# Nanobody variants against 4-hydroxybenzoyl-CoA reductase subunit gamma

The target is the gamma subunit of bacterial 4-hydroxybenzoyl-CoA reductase.

Target sequence: MKQQISLDINGRVYDLVVSHRDLLVDVLRKKIGLTGTKKGCGMGDCGACTVLVDGKATLSCITLAITCQGKKITTVEGLALPNGELNPLQAAFINHGAVQCGYCTPGMLMSATGLLDRNPKPTELEIKRAIAGNLCRCTGYKRIVEAIQMASEAMSAQGVK

Starting nanobody, numbered sequentially along the chain: AVQLQASGGGFVQPGGSLRLSCAASGFTFSSYAMGWFRQAPGKEREFVSYINSFGDVTYYEDSVKGRFTISRDNSKNTVYLQMNSLRAEDTATYYCAAGMTYEALRVGPAYWGQGTQVTVSS

A model of the two together, with the target as the first chain:
């Protein structure tokens, strides 16, 4: 059965027709064209599909699109600064070598964004817990944790242009 | 066109209170985190407070914790800053700003208000 729904994604409302079985990751990638969210395992095990739904890290590959009506969805595309510059998390990941193949990176960025939106000065333990659901085969998690710490500290120390 | 209209500034004695308002239009207010910033003459604009798009998470710069309270009313597209126990060092132009995330708000807000002057003096 199909129905017309509205989804709020990255501050924009999209009107689209979905079935009751359509998964959020597939709607994002195939119906809307936001391909920054990676599907990965498709079973909820790897976390590559992580997006934010109402600010909470959510596995889009096992989330029904119809359940996201009336909620705020944020994807990696929504992290772009107005001027096109990398945000502090993206810059810290690159500068600390926390990006290798890049497949896990969108999910890691979304988990970290959700953390910082709720706790701007997280402890190392809080960071480790926030990314525990994101698997990355290319790196040790130490560099990812350090990159998140650096981004948090940089934002706390600076003025705004 | 996007507008953020800050108001509620004025002169107040030390220890006094003011409530700032920032009315928003031209964008989906409920999808944006909001923040207050301030700039004293000759100084860089500094972060004051943050509230997430849902209104359930707030964060404050250390110098204003316990004295300032940020809130929002998404039905009125308005963010507020209640400023209590004001000090001379709080004298500045106060600006509201909007960003999709906390990170965006801190380094490159999508939208800025024009500001309202707060002067704390005896």
């Amino acid at each position: 059965m199909k129905q017309q729904i509205s989804l709020d994604i990255n501050g924009r409302v999209y009107d689209l027709v979905v079935s009751h079985r359509d998964l959020l990751v597939d709607v994002l990638r195939k119906k809307i064209g936001l391909t920054g969210t990676k599907k990965g395992c498709g079973m909820g095990d790897c976390g590559a599909c992580t997006v934010l739904v109402d600010g909470k890290a959510t596995l889009s590959c096992i989330t029904l699109a119809i359940t996201c009506q009336g909620k705020k969805i944020t994807t990696v595309e929504g992290l772009a600064l107005p001027n096109g510059e990398l945000n502090p998390l993206q810059a810290a990941f690159i500068n600390h070598g926390a990006v290798q193949c890049g497949y896990c990176t969108p999910g890691m960025l979304m988990s970290a964004t959700g953390l910082l939106d709720r706790n701007p000065k997280p402890t190392e333990l809080e960071i480790k817990r926030a990314i525990a659901g994101n698997l990355c085969r290319c790196t040790g998690y130490k560099r990812i944790v350090e990159a998140i710490q650096m981004a948090s500290e940089a934002m706390s120390a600076q003025g705004v242009k | 066109a996007v507008q953020l209209q800050a108001s509620g500034g004025g002169f107040v004695q030390p220890g006094g209170s003011l409530r700032l308002s920032c009315a928003a239009s031209g964008f989906t207010f409920s999808s944006y985190a909001m923040g207050w910033f301030r700039q004293a003459p000759g100084k860089e604009r500094e972060f004051v407070s943050y509230i997430n798009s849902f209104g359930d998470v707030t964060y404050y710069e250390d110098s204003v914790k316990g004295r300032f309270t940020i809130s929002r009313d998404n039905s009125k597209n308005t963010v507020y800053l209640q400023m209590n126990s004001l000090r001379a060092e709080d004298t500045a132009t106060y600006y509201c700003a909007a960003g999709m995330t906390y990170e965006a708000l801190r380094v490159g807000p999508a939208y800025w208000g024009q500001g309202t002057q707060v002067t704390v003096s005896s």

All structures and binding outcomes here are a model's in silico predictions, and none has been measured.

## Round 1: R106N

Replacing Arg106 in the binder's CDR3 loop with asparagine gives a poorer predicted binder than the starting design. The swap trades a long, positively charged side chain for a short, neutral amide. Neither version can be placed reliably on the target, so contacts cannot explain the difference. Arg106 stays.

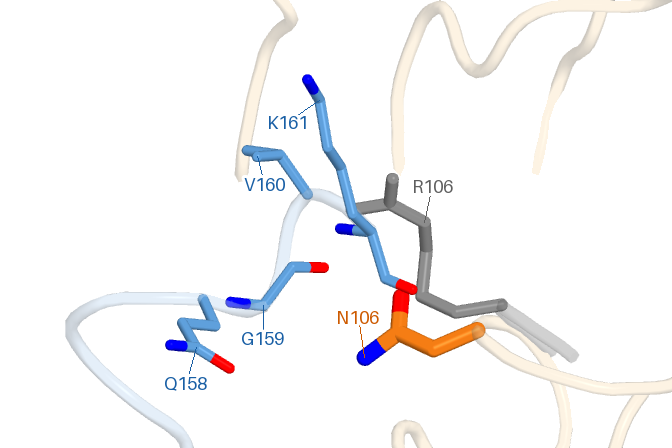
R106N near target Gln158 to Lys161, with the old binder laid onto the new pose, the old side chain in gray, the new one in orange and target residues in blue. In every panel, a dashed line is a polar contact in that particular model; the text counts only contacts that most of the models share.

## Round 2: R106L

R106L is also expected to hurt the starting design. The binding geometry remains uncertain with either residue. Since both a polar and a hydrophobic replacement fall short, arginine's charge or reach may matter, and it is retained.

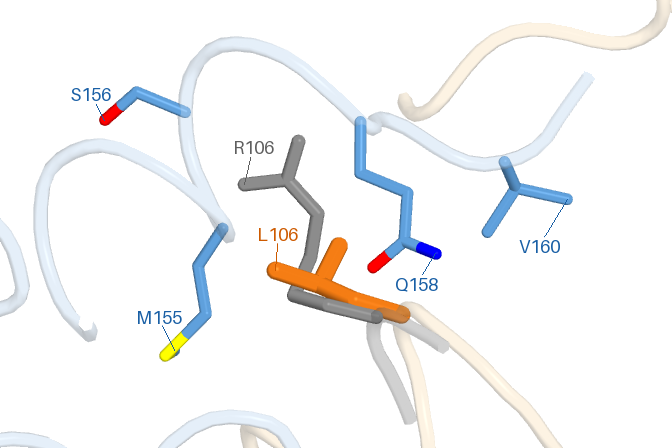
R106L with target Met155, Ser156, Gln158 and Val160.

## Round 3: E103M

With E103M in CDR3, predicted binding is far stronger than for the starting design. The glutamate version has no dependable placement, whereas the binder now settles with Met103 against target Asn87, Pro88, Leu89 and Met155.

This patch is largely nonpolar. A carboxylate would have to shed water here with little compensation, while a flexible, hydrophobic methionine can follow the surface, which probably accounts for the gain. The variant becomes the best design so far.

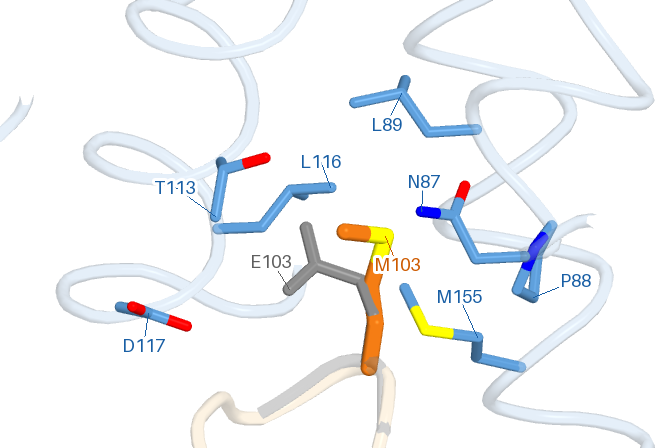
E103M among target residues including Asn87, Pro88, Leu89 and Met155.

## Round 4: Y59E

The CDR2 swap Y59E is inferior by the score to the best design so far. Binder Tyr59 lies against target Pro120 and Lys121. Glutamate keeps the proline contact and forms a salt bridge with the lysine, but binder Lys65 now also sits near that same positive charge.

The new ion pair apparently does not repay the loss of the ring and the possible repulsion between lysines. Tyr59 is kept.

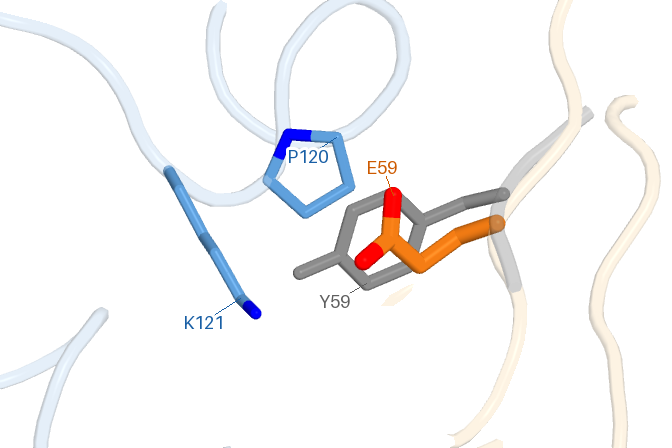
Y59E beside target Pro120 and Lys121.

## Round 5: M103L

The M103L variant is predicted to bind far more weakly than the best design so far. Leucine still meets target Leu89 and Met155 and adds Leu116, but it gives up Asn87 and Pro88. Next door, binder Tyr102 gains contact with target Asp117.

Hydrophobicity alone therefore seems insufficient at this position. The longer, unbranched methionine likely reaches a part of the patch that leucine cannot, and it remains in place.

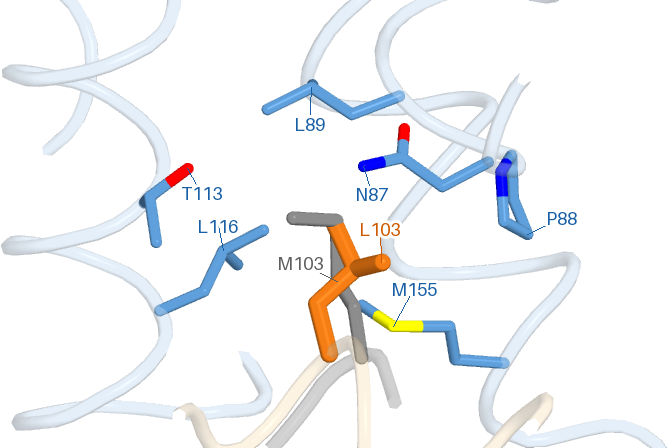
M103L with target Asn87, Pro88, Leu89, Leu116 and Met155.

## Round 6: M103W

Tryptophan at the same position, M103W, makes a much poorer predicted binder. Where methionine fits against target Asn87, Pro88, Leu89 and Met155, the new variant has no trustworthy docked arrangement. The rigid indole may be too bulky for the space, although there are no reliable contacts to confirm this. The design keeps Met103.

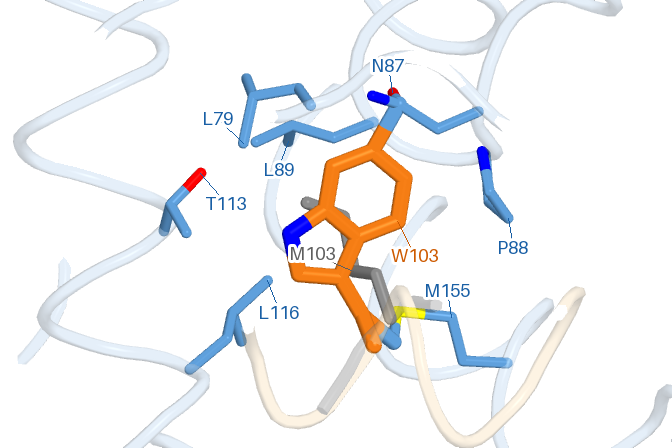
M103W amid target residues including Leu79, Pro88, Leu89 and Met155.

## Round 7: Y59N

Predicted binding is weaker with Y59N than in the best design so far. Asparagine preserves the contact with target Pro120 but loses the one with Lys121.

Together with the glutamate result, this suggests that the site favors a broad ring, able to cover both the proline and the hydrocarbon stem of the lysine, over a smaller polar group. The swap is dropped.

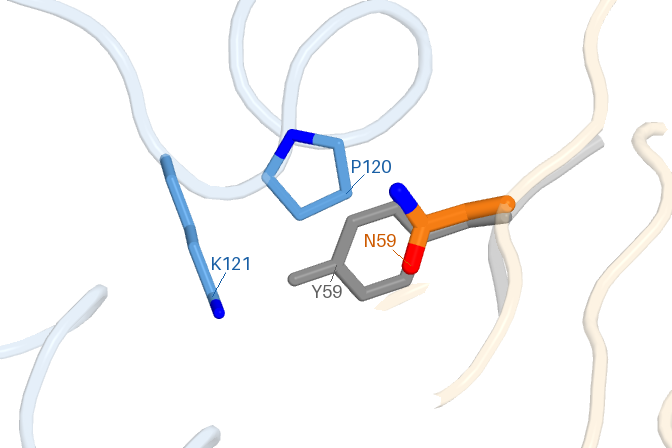
Y59N next to target Pro120 and Lys121.

## Round 8: T28S

T28S, in CDR1, leaves predicted binding essentially unchanged. Binder Thr28 has no persistent partner on the target, and serine only grazes target Asp8 and Gly11. Removing a methyl group at the rim of the interface plausibly matters little. Thr28 stays.

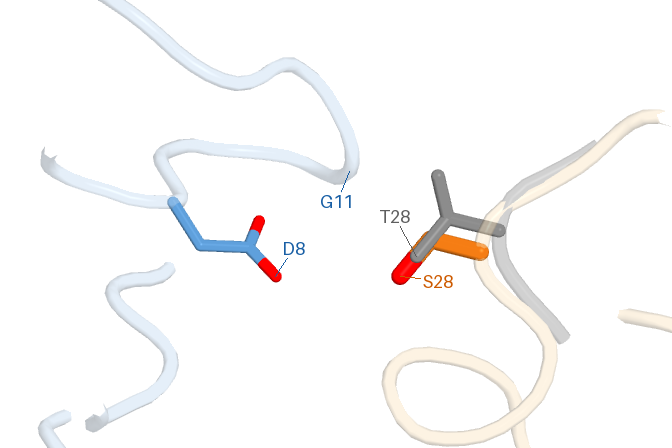
T28S with target Asp8 and Gly11.

## Round 9: A104T

The CDR3 swap A104T is expected to help the best design so far. Alanine only brushes target Leu81, while threonine rests against both Leu79 and Leu81. Binder Met103 also picks up target Leu79, although a salt bridge between binder Asp56 and target Arg118 disappears.

The larger, branched side chain probably fills space beside the two leucines, and the closer fit seems to outweigh the lost ion pair. A104T is carried forward with E103M.

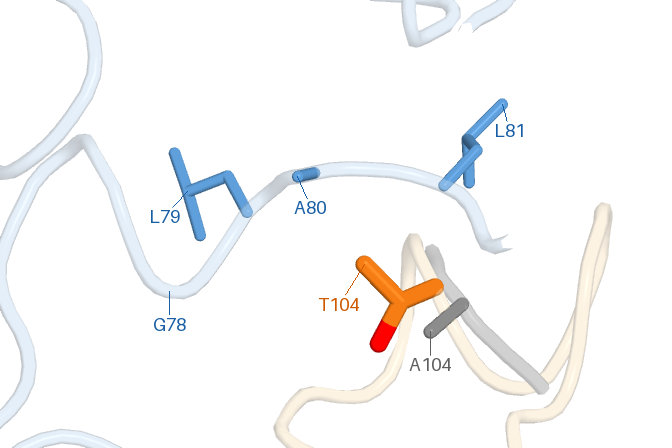
A104T alongside target Gly78, Leu79, Ala80 and Leu81.

## Round 10: Y102A

Y102A, also in CDR3, is far inferior by the score to the best design so far. Binder Tyr102 spreads its ring across target Leu116, Pro120 and Met155, while its backbone hydrogen-bonds to Asp117. Alanine keeps that bond and sits against Asp117, but the ring's contacts vanish. Binder Tyr59 also loses touch with target Lys121.

Because the backbone bond survives, the large penalty most likely reflects the loss of buried nonpolar surface. Tyr102 is retained.

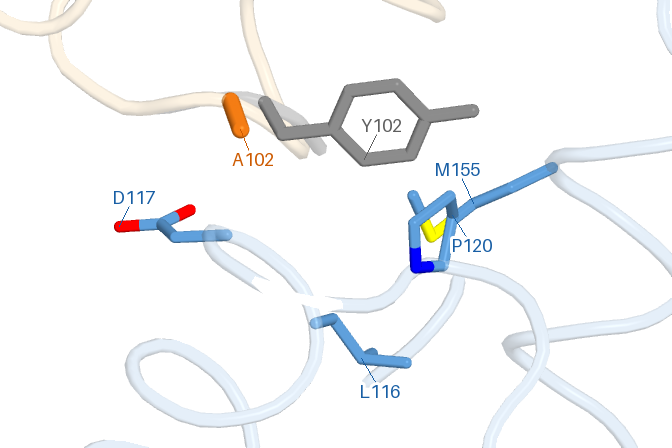
Y102A with target Leu116, Asp117, Pro120 and Met155.

## Round 11: Y32W

With Y32W in CDR1, the nanobody is predicted to bind about as tightly as the best design so far. Tyrosine makes only glancing contact with target Gly11, and tryptophan leans on it more fully. The larger ring finds no additional partner, which may be why it brings no clear benefit. The design keeps Tyr32.

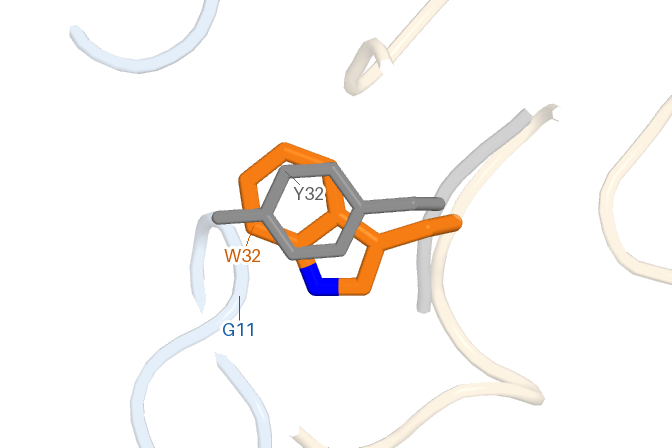
Y32W beside target Gly11.

## Round 12: M100D

Predicted binding becomes much weaker when CDR3 carries M100D. Binder Met100 lies against target Asn10 and makes a backbone hydrogen bond to Lys72, whereas aspartate manages only a marginal contact with that lysine. The losses spread: binder Ser31 gives up its hydrogen bond to target Asp8, and binder Met103 and Thr104 both part from target Leu79.

A nearby lysine does not guarantee a salt bridge. The short, charged side chain seems to disturb the seating of the loop, and the swap is discarded.

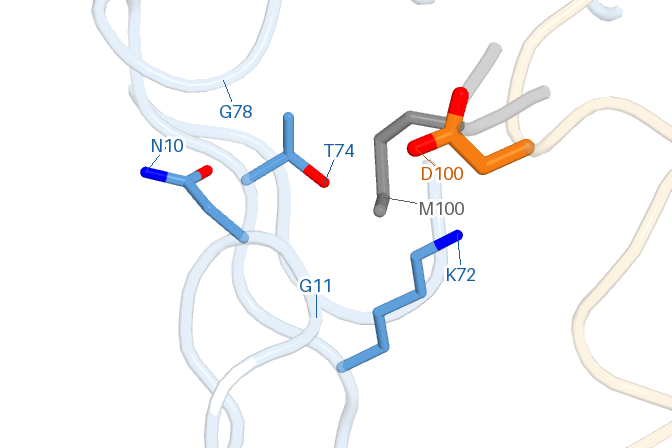
M100D with target Asn10, Gly11, Lys72, Thr74 and Gly78.

## Round 13: T101Y

The CDR3 swap T101Y is roughly level by the score with the best design so far. Binder Thr101 contacts only target Thr113. Tyrosine keeps that partner, extends to Leu52, Lys72, Thr74, Leu79 and Asp117, and hydrogen-bonds to Thr74.

Other binder residues adjust. Tyr32 closes on target Gly11, Tyr50 moves its hydrogen bond from the backbone of target Asp117 to the side chain, and Tyr59 bonds to that backbone. Meanwhile, Val57 and Tyr59 lose their respective contacts with target Arg118 and Lys121. These gains and losses may cancel, so a richer set of local contacts need not mean stronger predicted binding. Thr101 stays.

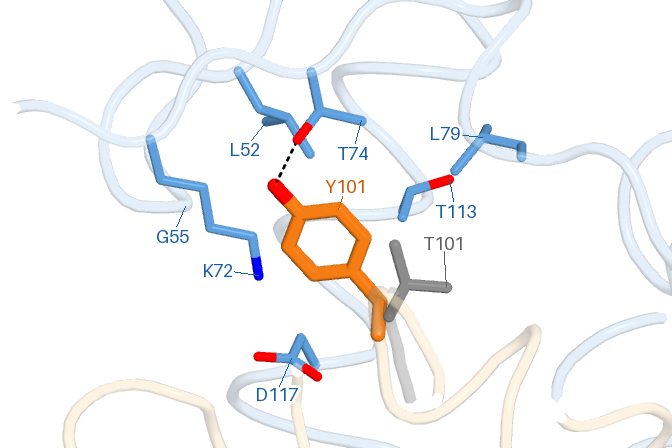
T101Y among target residues including Leu52, Lys72, Thr74, Leu79, Thr113 and Asp117.

## Round 14: Y32Q

Y32Q is expected to hurt the best design so far severely. Tyrosine's light touch on target Gly11 gives way to no lasting contact, the nanobody shifts on the target, and binder Ser31 loses its hydrogen bond to target Asp8.

So faint a direct contact hardly explains a penalty this large. Since tryptophan is tolerated and glutamine is not, an aromatic ring here may support the shape of the binder's own loops. Tyr32 is kept.

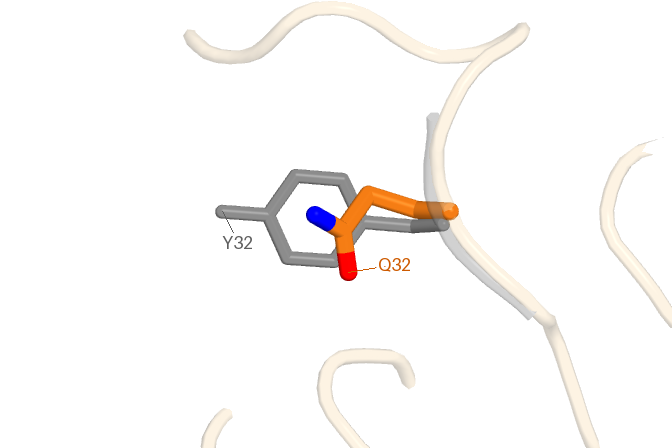
Y32Q with the old binder laid onto the new pose and no target residue near enough to draw.

## Round 15: M100L

M100L yields a better predicted binder than the best design so far. Leucine preserves methionine's contact with target Asn10 and the backbone hydrogen bond to Lys72, and it adds a contact with Gly78.

Its branched, nonpolar tip probably fits this surface more snugly, without the cost of burying a charge that aspartate may incur. The swap is adopted.

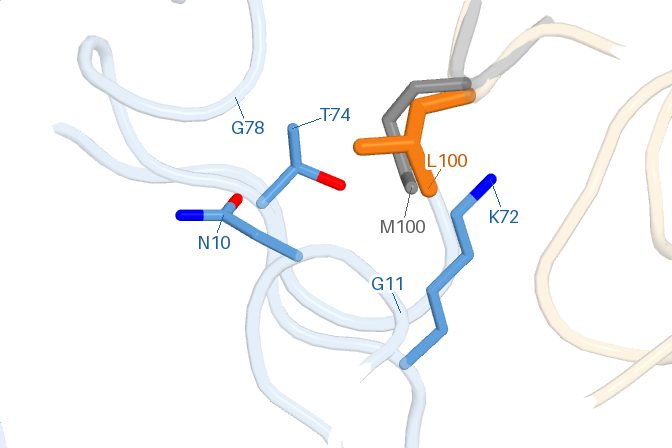
M100L with target Asn10, Gly11, Lys72, Thr74 and Gly78.

## The final design and what the predictions favor

The best design overall is M100L+E103M+A104T. It is predicted to bind far more tightly than the starting nanobody, and its interface is modelled with confidence.

Final sequence: AVQLQASGGGFVQPGGSLRLSCAASGFTFSSYAMGWFRQAPGKEREFVSYINSFGDVTYYEDSVKGRFTISRDNSKNTVYLQMNSLRAEDTATYYCAAGLTYMTLRVGPAYWGQGTQVTVSS

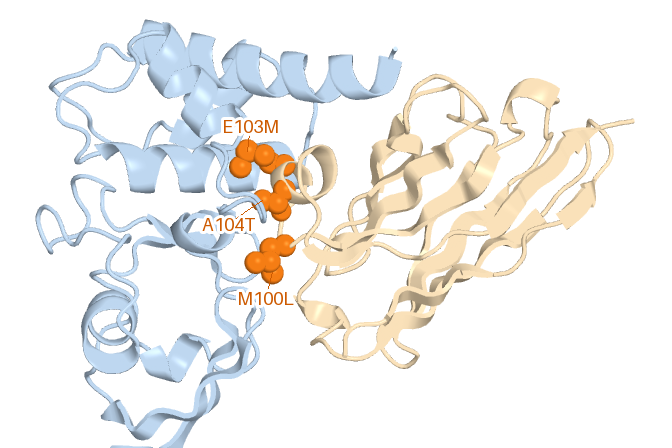
The whole final complex, with the target in pale blue, the binder in pale orange and the side chains changed by M100L+E103M+A104T as orange spheres.

The predictions favor an interface carried by a largely nonpolar stretch of CDR3. Binder position 103 does best with slender, flexible methionine against the target patch around Pro88 and Leu89, and position 102 with a tyrosine ring over target Leu116, Pro120 and Met155. Leucine is preferred at 100 and threonine at 104. Arg106, which in the final model lies against target Met155 and hydrogen-bonds to its backbone, is favored too, though its alternatives were compared only in the starting design.

Outside CDR3, the predictions favor aromatic rings at binder positions 32 and 59, while 28 tolerates serine and CDR3 position 101 accepts tyrosine without clear gain. The choices to avoid are acidic residues at 100 and 103, leucine or tryptophan at 103, alanine at 102, and smaller polar side chains at 32 and 59. Shape appears to count as much as hydrophobicity, since the same methionine-to-leucine swap is expected to help at 100 and to hurt greatly at 103.